Engineer: An arginine on a target loop, held between two acidic antibody side chains, marks this site on a DUF2188 domain-containing protein from Nonomuraea dietziae.

The target is: MAGQANSRDVVQRPDGSWAVTRPDGERALFTAETQAEAVKRASELLQRDGGGELRVHGTDGKVRDQRTIAPGNDPVPPKG

The starting antibody Fv is: VH: EVQLQQSGAELVRPGALVKLSCKASGFTFTNAGMHWVKQRPEQGLEWIGWIEPKFGETIYDPRFRGKASITADTSSNTAYLQLSSLTSEDAAVYYCATGGYDGDDRLSYWGQGTTLTVSA VL: DIQMTQSPSSLFASLGGKVTITCKASQDIKNELAWFQHKPGKGPRLLIHYASRLHPGIPSRFSGSGSGRDYSFSISNLEPEDIATYYCLQDLNYDTFGGGTKLEIK

Predicted complex (target, then binder):
């Protein structure tokens, strides 16, 4: 049942690190040194939570990549 | 195994300051946030705030700004909750909690709680 | 701030019975809602996350449902160890607990 889209955002923090957050959330669920690490973790979280939308923000804060993650299946590689 | 070990019970006077501690083990301390929660029988559970230990960023519930200060020491894997200008309303059990490696900050792991008593 | 209204504040129920507790959020919280069990002298125990997903190790007699602003939590086949206070928590933006529901079993 995909009627309730789960979503995770990958955003850069002011210090240059990368965070996985809930939509419009201020608090990092996971913080990583690289965007790739954060994307991988966000994908894993979405898979475990029944799938959903992964939104990757550029350093300017704008969404630069968005993809749908399938529930409990193979991870979708990040687009850089 | 993720464990949160909190400091022992405190008995303090009104107007004083206290600093409670929460030592983490079983996960990489800097990878997950640490939450503090207040519990009083009549008031239930109240979220105080959160710290991101790697960079020291904090977020507080507005009701606790000016009352609570959350810090972390990454060299000892310990988070702290400092409470100032204590009154009887601050007497409570205080918990630390974290998602550890469970991911999206589900508050999966809790300390045993620290009882704070404020004497009249 | 997101406010959570939990009801009822207390319940009496019979062993083997079923209870349902509700939480209503002041705005859409997008299923970012958890349910906790709290017993005196212990830290809270996470039961349900993301509105409906059982936390590992939690018996299937605990269940959660809902979406948007309206969420429900049920315990079936009540056992004596279920005597506790139950809380919802929204964790979409800041964390906000519901007021709690004290469950007593006759």
């Amino acid at each position: 049942m995909a009627g309730q889209a789960n979503s995770r955002d990958v955003v850069q923090r002011p210090d240059g690190s990368w965070a996985v957050t809930r939509p419009d959330g201020e608090r990092a669920l996971f913080t990583a040194e690289t965007q790739a690490e954060a994307v991988k973790r966000a994908s894993e979280l979405l898979q475990r939570d029944g799938g959903g939308e992964l939104r990757v923000h550029g350093t300017d804060g704008k969404v630069r990549d968005q993809r749908t993650i399938a529930p409990g299946n193979d991870p979708v590689p990040p687009k850089g | 195994e993720v464990q949160l070990q909190q400091s022992g019970a405190e008995l303090v006077r009104p107007g004083a300051l206290v600093k409670l501690s929460c030592k983490a083990s079983g996960f990489t301390f800097t990878n997950a946030g640490m939450h503090w929660v207040k519990q009083r029988p009549e008031q239930g559970l109240e979220w105080i705030g959160w710290i991101e230990p790697k960079f020291g960023e904090t977020i507080y519930d507005p009701r606790f700004r000016g009352k609570a200060s959350i810090t972390a020491d990454t060299s000892s894997n310990t988070a702290y909750l400092q409470l100032s200008s204590l009154t009887s309303e601050d007497a409570a059990v205080y918990y630390c909690a974290t998602g550890g490696y469970d991911g999206d900050d589900r508050l999966s792991y809790w300390g045993q709680g620290t009882t704070l008593t404020v004497s009249a | 701030d997101i406010q959570m209204t939990q009801s009822p504040s207390s319940l009496f129920a019979s062993l083997g019975g079923k209870v349902t507790i509700t939480c209503k959020a002041s705005q859409d919280i997008k299923n970012e809602l958890a349910w906790f069990q709290h017993k005196p002298g212990k830290g809270p125990r996470l039961l349900i996350h993301y509105a409906s997903r059982l936390h590992p190790g939690i018996p299937s007699r605990f269940s959660g449902s809902g979406s948007g602003r309206d969420y429900s939590f049920s315990i079936s086949n009540l056992e004596p160890e279920d005597i506790a206070t139950y809380y919802c928590l929204q964790d979409l933006n800041y964390d906000t607990f519901g007021g709690g529901t004290k469950l007593e079993i006759k």

Analyst: That residue is Arg22. All structures and outcomes here are computed predictions, and real binding may differ. Numbering runs sequentially along each chain. HC and LC mark the antibody's heavy and light chains, and unlabelled residues are the target's.

Engineer: For tighter binding, is a mutant with HC tryptophan 50 to alanine, HC aspartate 102 to histidine and LC lysine 30 to tyrosine worth synthesizing?

Analyst: No, it is predicted to bind worse than the start. HC Trp50 rests against Arg27, and alanine lacks that broad surface. The mutant has no reliable pose, however, and no single change can be blamed.

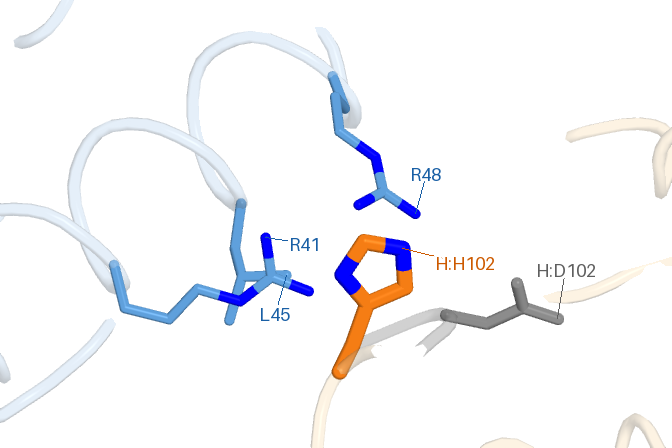
HC aspartate 102 (gray) to histidine (orange), overlaid on the earlier pose, with target Arg41, Leu45 and Arg48 in blue. Here and below, any dashes link polar atoms that lie close in one sampled model; the discussion ignores those that don't recur across predictions.

Engineer: What do HC asparagine 31 to tyrosine and LC leucine 92 to glutamine do to affinity?

Analyst: They raise predicted affinity, making this mutant the baseline. The old residues only graze the target, whereas HC Tyr31 lies against Phe30 and LC Gln92 hydrogen-bonds to the Pro23 backbone. HC Tyr101 also gains contacts with Glu44, Leu45 and Arg48. Either change could be responsible.

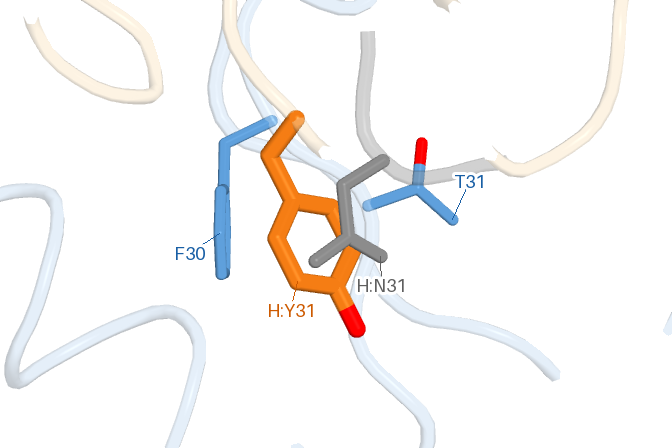
HC asparagine 31 to tyrosine, with Phe30 and Thr31.

Engineer: After HC arginine 106 to glycine and LC aspartate 91 to tyrosine, how well does it bind?

Analyst: Less well, by prediction. No dependable pose emerges, but neither replacement can keep the old salt bridges, HC Arg106 to Asp49 and LC Asp91 to Arg22.

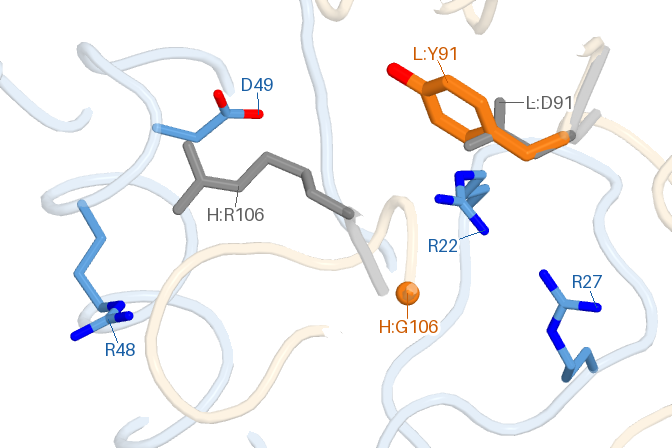
LC aspartate 91 to tyrosine and HC arginine 106 to glycine, overlaid near Arg22 and Asp49.

Engineer: How does LC arginine 53 to lysine compare with the baseline?

Analyst: Modelled binding is about the same, so the baseline stays. Either basic side chain hydrogen-bonds to the Asp49 backbone.

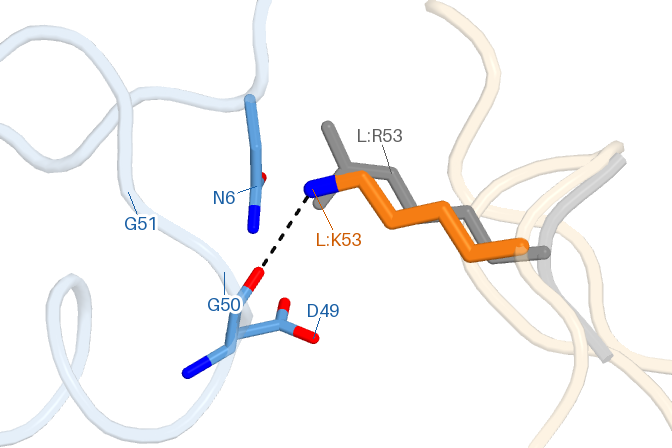
LC arginine 53 to lysine, with Asn6 and Asp49.

Engineer: Rate HC tyrosine 101 to phenylalanine, HC aspartate 105 to proline and LC glutamine 92 to proline: helps, hurts or neutral?

Analyst: The combination hurts predicted binding badly. It removes the groups that bond to Glu44, Arg22 and the Pro23 backbone, respectively. The prolines may also distort their loops, though the pose is too uncertain to tell.

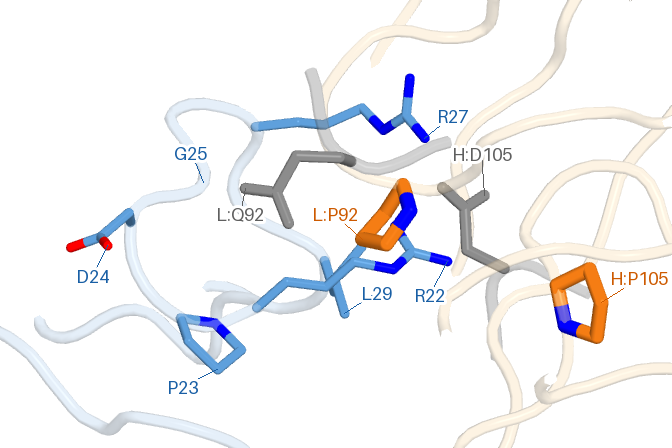
HC aspartate 105 and LC glutamine 92, each to proline, overlaid near Arg22 and Pro23.

Engineer: Are HC aspartate 102 to leucine and LC aspartate 28 to arginine likely to be harmful?

Analyst: Yes, weaker binding is expected. HC Leu102 still touches Phe30 and Arg41 but loses the salt bridge and backbone hydrogen bond to Arg41. Greasy bulk may suit that spot poorly. LC position 28 makes no lasting contact either way.

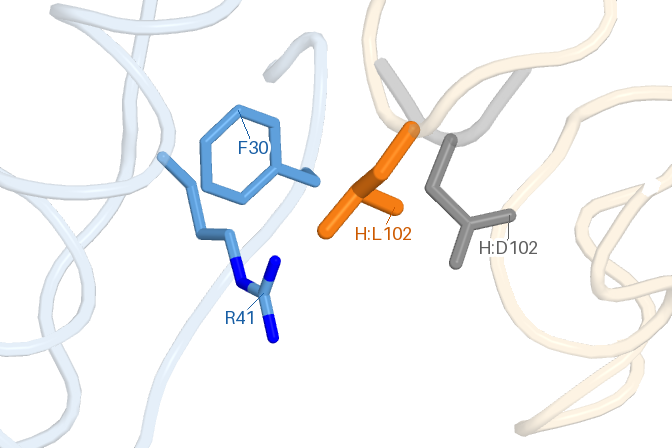
HC aspartate 102 to leucine, with Phe30 and Arg41.

Engineer: Is HC aspartate 102 to glycine worth making?

Analyst: Yes, it is predicted to bind better and becomes the baseline. The Arg41 salt bridge goes, but the backbone hydrogen bond survives, and HC Gly103 gains a main-chain bond with Leu29. Backbone fit seems to matter more here than charge.

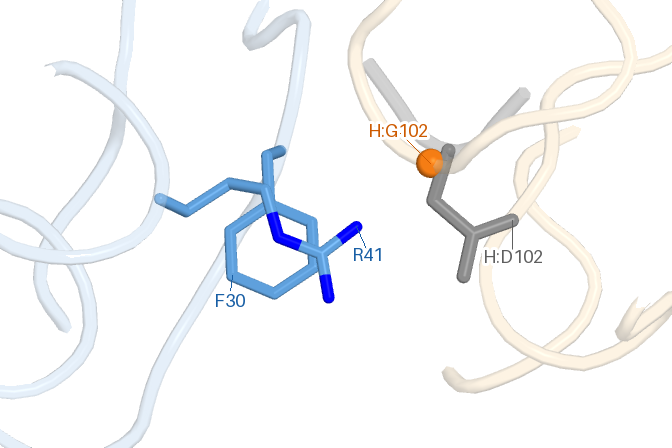
HC aspartate 102 to glycine, with Phe30 and Arg41.

Engineer: What does HC arginine 106 to valine do to affinity?

Analyst: It sharply lowers computed affinity. Arginine pairs with Asp49, while the short, uncharged valine finds no stable partner, and contacts with Phe30, Leu45 and Arg41 drop away elsewhere. The salt bridge apparently outweighs any repulsion from nearby Arg48.

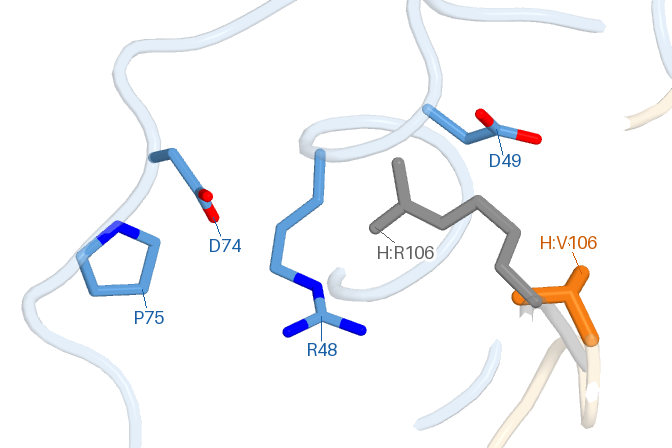
HC arginine 106 to valine, with Arg48 and Asp49.

Engineer: How well does it bind after LC aspartate 91 to threonine?

Analyst: Less well than before, in the prediction. The backbone hydrogen bond to Arg22 remains, but the salt bridge and packing disappear, suggesting that the acidic side chain itself matters.

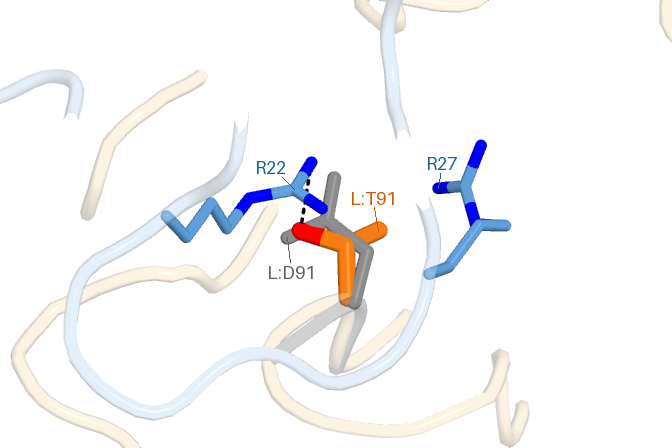
LC aspartate 91 to threonine, with Arg22 and Arg27.

Engineer: Compare the baseline with a mutant carrying HC threonine 30 to arginine, HC lysine 54 to arginine and HC glycine 100 to proline.

Analyst: The mutant is modelled as binding far more weakly, with no trustworthy pose. None of the original residues holds the target steadily, so contacts don't explain this. Proline might restrict the shape of HC's third binding loop.

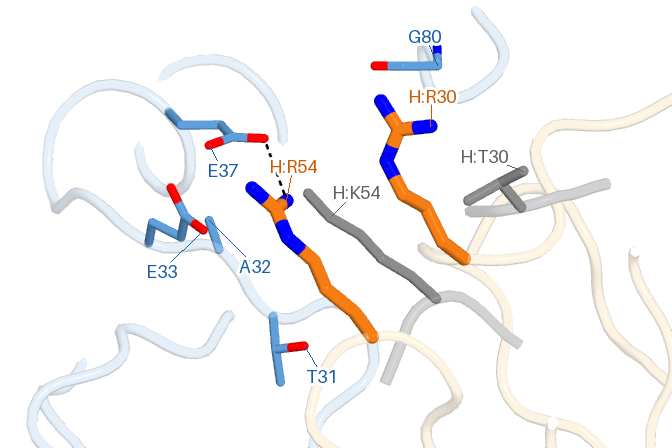
HC lysine 54 and HC threonine 30, each to arginine, with Thr31, Glu33 and Glu37.

Engineer: How do you rate HC aspartate 105 to threonine, LC serine 52 to asparagine and LC aspartate 91 to lysine?

Analyst: Together they hurt predicted binding greatly and leave the pose unresolved. In the baseline, HC Asp105 pairs with Arg8 and Arg22, LC Asp91 pairs with Arg22, and LC Ser52 is peripheral. Removing both acids and adding a positive charge probably clashes with those arginines.

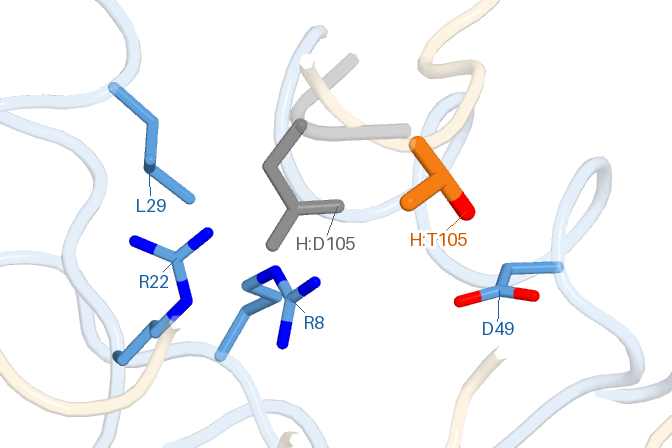
HC aspartate 105 to threonine, overlaid near Arg8 and Arg22.

Engineer: Is LC arginine 53 to lysine with LC aspartate 91 to tyrosine likely to do harm?

Analyst: Yes, much weaker binding is expected. The antibody shifts, LC Tyr91 only brushes Arg22, and LC Lys53 misses the Asp49 backbone. Since the lysine alone looks neutral, replacing the acid is the likelier cause.

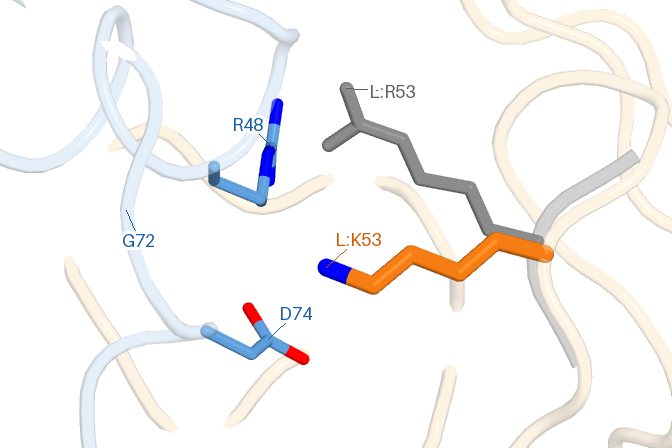
LC arginine 53 to lysine near Arg48 and Gly72, with the old binder overlaid on the new pose.

Engineer: Would HC glutamate 52 to aspartate with HC tyrosine 109 to serine be worth synthesizing?

Analyst: No, predicted binding is worse. HC Asp52 gains a salt bridge to Arg13 where glutamate has no steady partner, and HC position 109 loses its faint touch on Pro77. The pose moves and HC Tyr101 leaves Leu45 and Arg48, which may outweigh the gain.

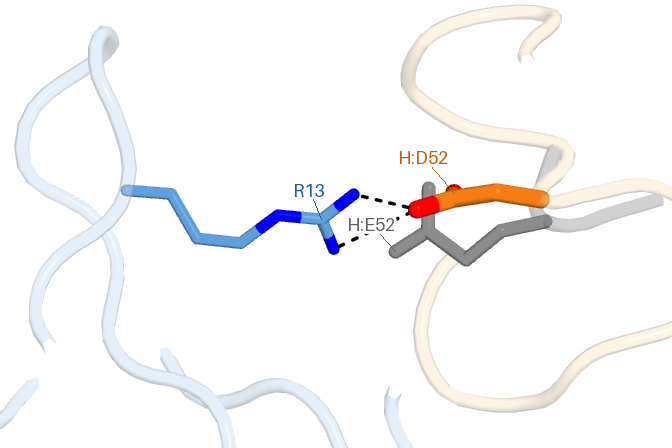
HC glutamate 52 to aspartate near Arg13, with the old binder overlaid on the new pose.

Engineer: What happens to affinity with HC histidine 35 to tyrosine and LC tyrosine 94 to phenylalanine?

Analyst: Computed affinity falls steeply. HC Tyr35 turns a glancing contact with Arg27 into packing and a hydrogen bond, while LC position 94 still just skims Glu26. But the antibody moves, and LC Glu32 loses its salt bridge to Arg8. The larger HC ring may push the interface out of register.

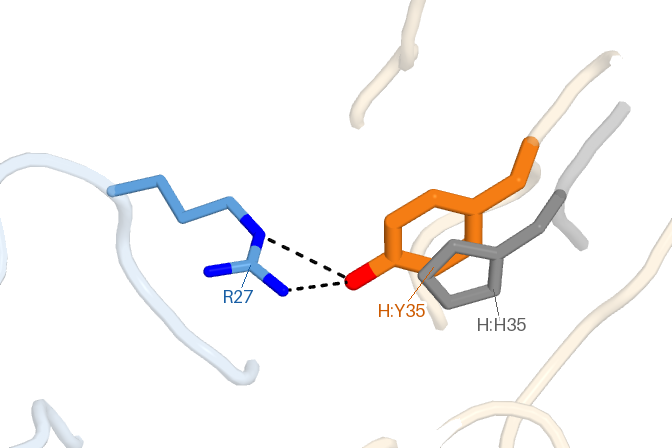
HC histidine 35 to tyrosine, with Arg27.

Engineer: After HC lysine 54 to arginine, HC phenylalanine 55 to threonine and LC arginine 53 to lysine, how well does it bind?

Analyst: Better, by prediction, and all three enter the baseline. HC Thr55 gives up the ring's packing against Thr31, while HC Arg54 and HC Glu52, previously unengaged, hydrogen-bond to that residue's side chain and backbone. LC Lys53 keeps the Asp49 backbone bond. Polar partners may suit Thr31 better, though neither HC change is tested alone.

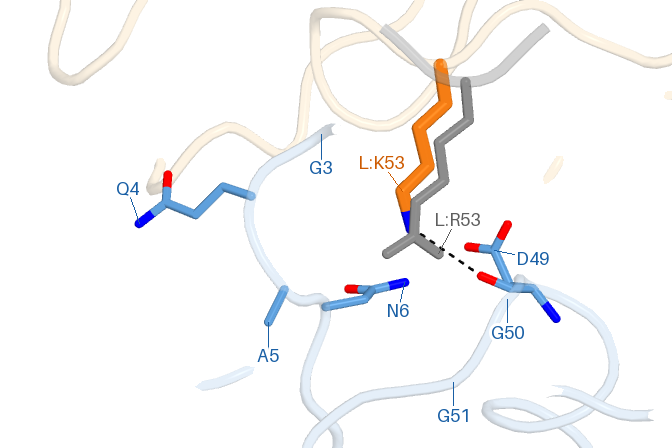
LC arginine 53 to lysine, with Gln4, Asn6 and Asp49.

Engineer: Describe binding with HC threonine 30 to arginine, HC glycine 100 to proline and LC lysine 30 to tyrosine.

Analyst: It is modelled as far weaker than the baseline, without a settled pose. Tyrosine cannot keep LC Lys30's salt bridge to Asp24. HC Thr30 and HC Gly100 make little contact, but proline could again strain the loop.

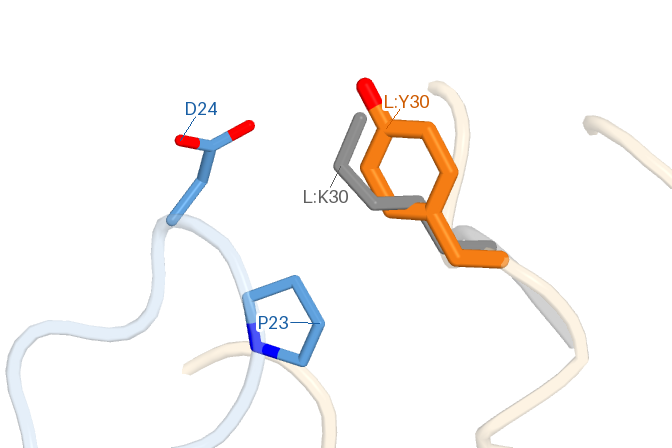
LC lysine 30 to tyrosine, overlaid near Pro23 and Asp24.

Engineer: Do HC glycine 100 to proline, LC lysine 30 to tyrosine and LC aspartate 91 to tyrosine help, hurt or neither?

Analyst: They hurt predicted binding severely. The mutant cannot be placed reliably. It gives up salt bridges to Asp24 and Arg22 along with a flexible glycine near Pro78, and these effects cannot be separated.

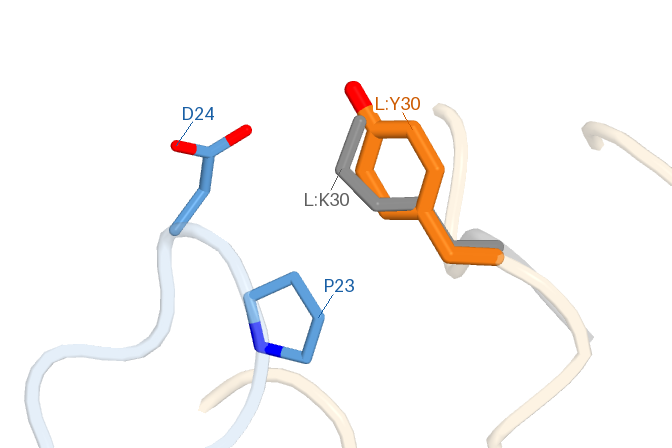
LC lysine 30 to tyrosine on the earlier pose, with Pro23 and Asp24.

Engineer: Which design comes out best overall?

Analyst: The current baseline, predicted to bind far better than the start. It carries HC Tyr31, HC Arg54, HC Thr55, HC Gly102, LC Lys53 and LC Gln92.

Its sequence is: VH: EVQLQQSGAELVRPGALVKLSCKASGFTFTYAGMHWVKQRPEQGLEWIGWIEPRTGETIYDPRFRGKASITADTSSNTAYLQLSSLTSEDAAVYYCATGGYGGDDRLSYWGQGTTLTVSA VL: DIQMTQSPSSLFASLGGKVTITCKASQDIKNELAWFQHKPGKGPRLLIHYASKLHPGIPSRFSGSGSGRDYSFSISNLEPEDIATYYCLQDQNYDTFGGGTKLEIK

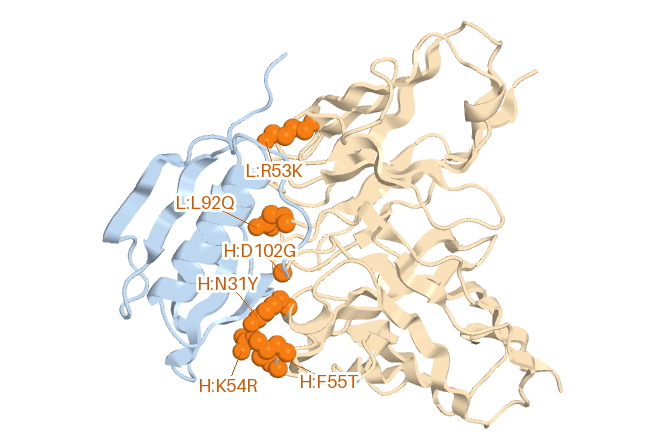
The final complex, with the target pale blue, the binder pale orange and the changed side chains as orange spheres.

Engineer: What does this target want from a binder?

Analyst: The predictions favor acids around Arg22, supplied by LC Asp91, LC Glu32 and HC Asp105, and a positive HC Arg106 facing Asp49. Aromatic HC Tyr31 covers Phe30, while HC Tyr101 lies along the helix bearing Leu45. Glycine suits HC position 102, where the backbone does the bonding. The favored design also offers hydrogen bonds to Thr31 from HC Glu52 and HC Arg54, and to Pro23 from LC Gln92.

The predictions argue most directly against removing the charge from LC Asp91 or HC Arg106. On evidence from combined changes only, they also disfavor prolines in HC's third binding loop, a larger ring at HC position 35 and bulk at HC position 102.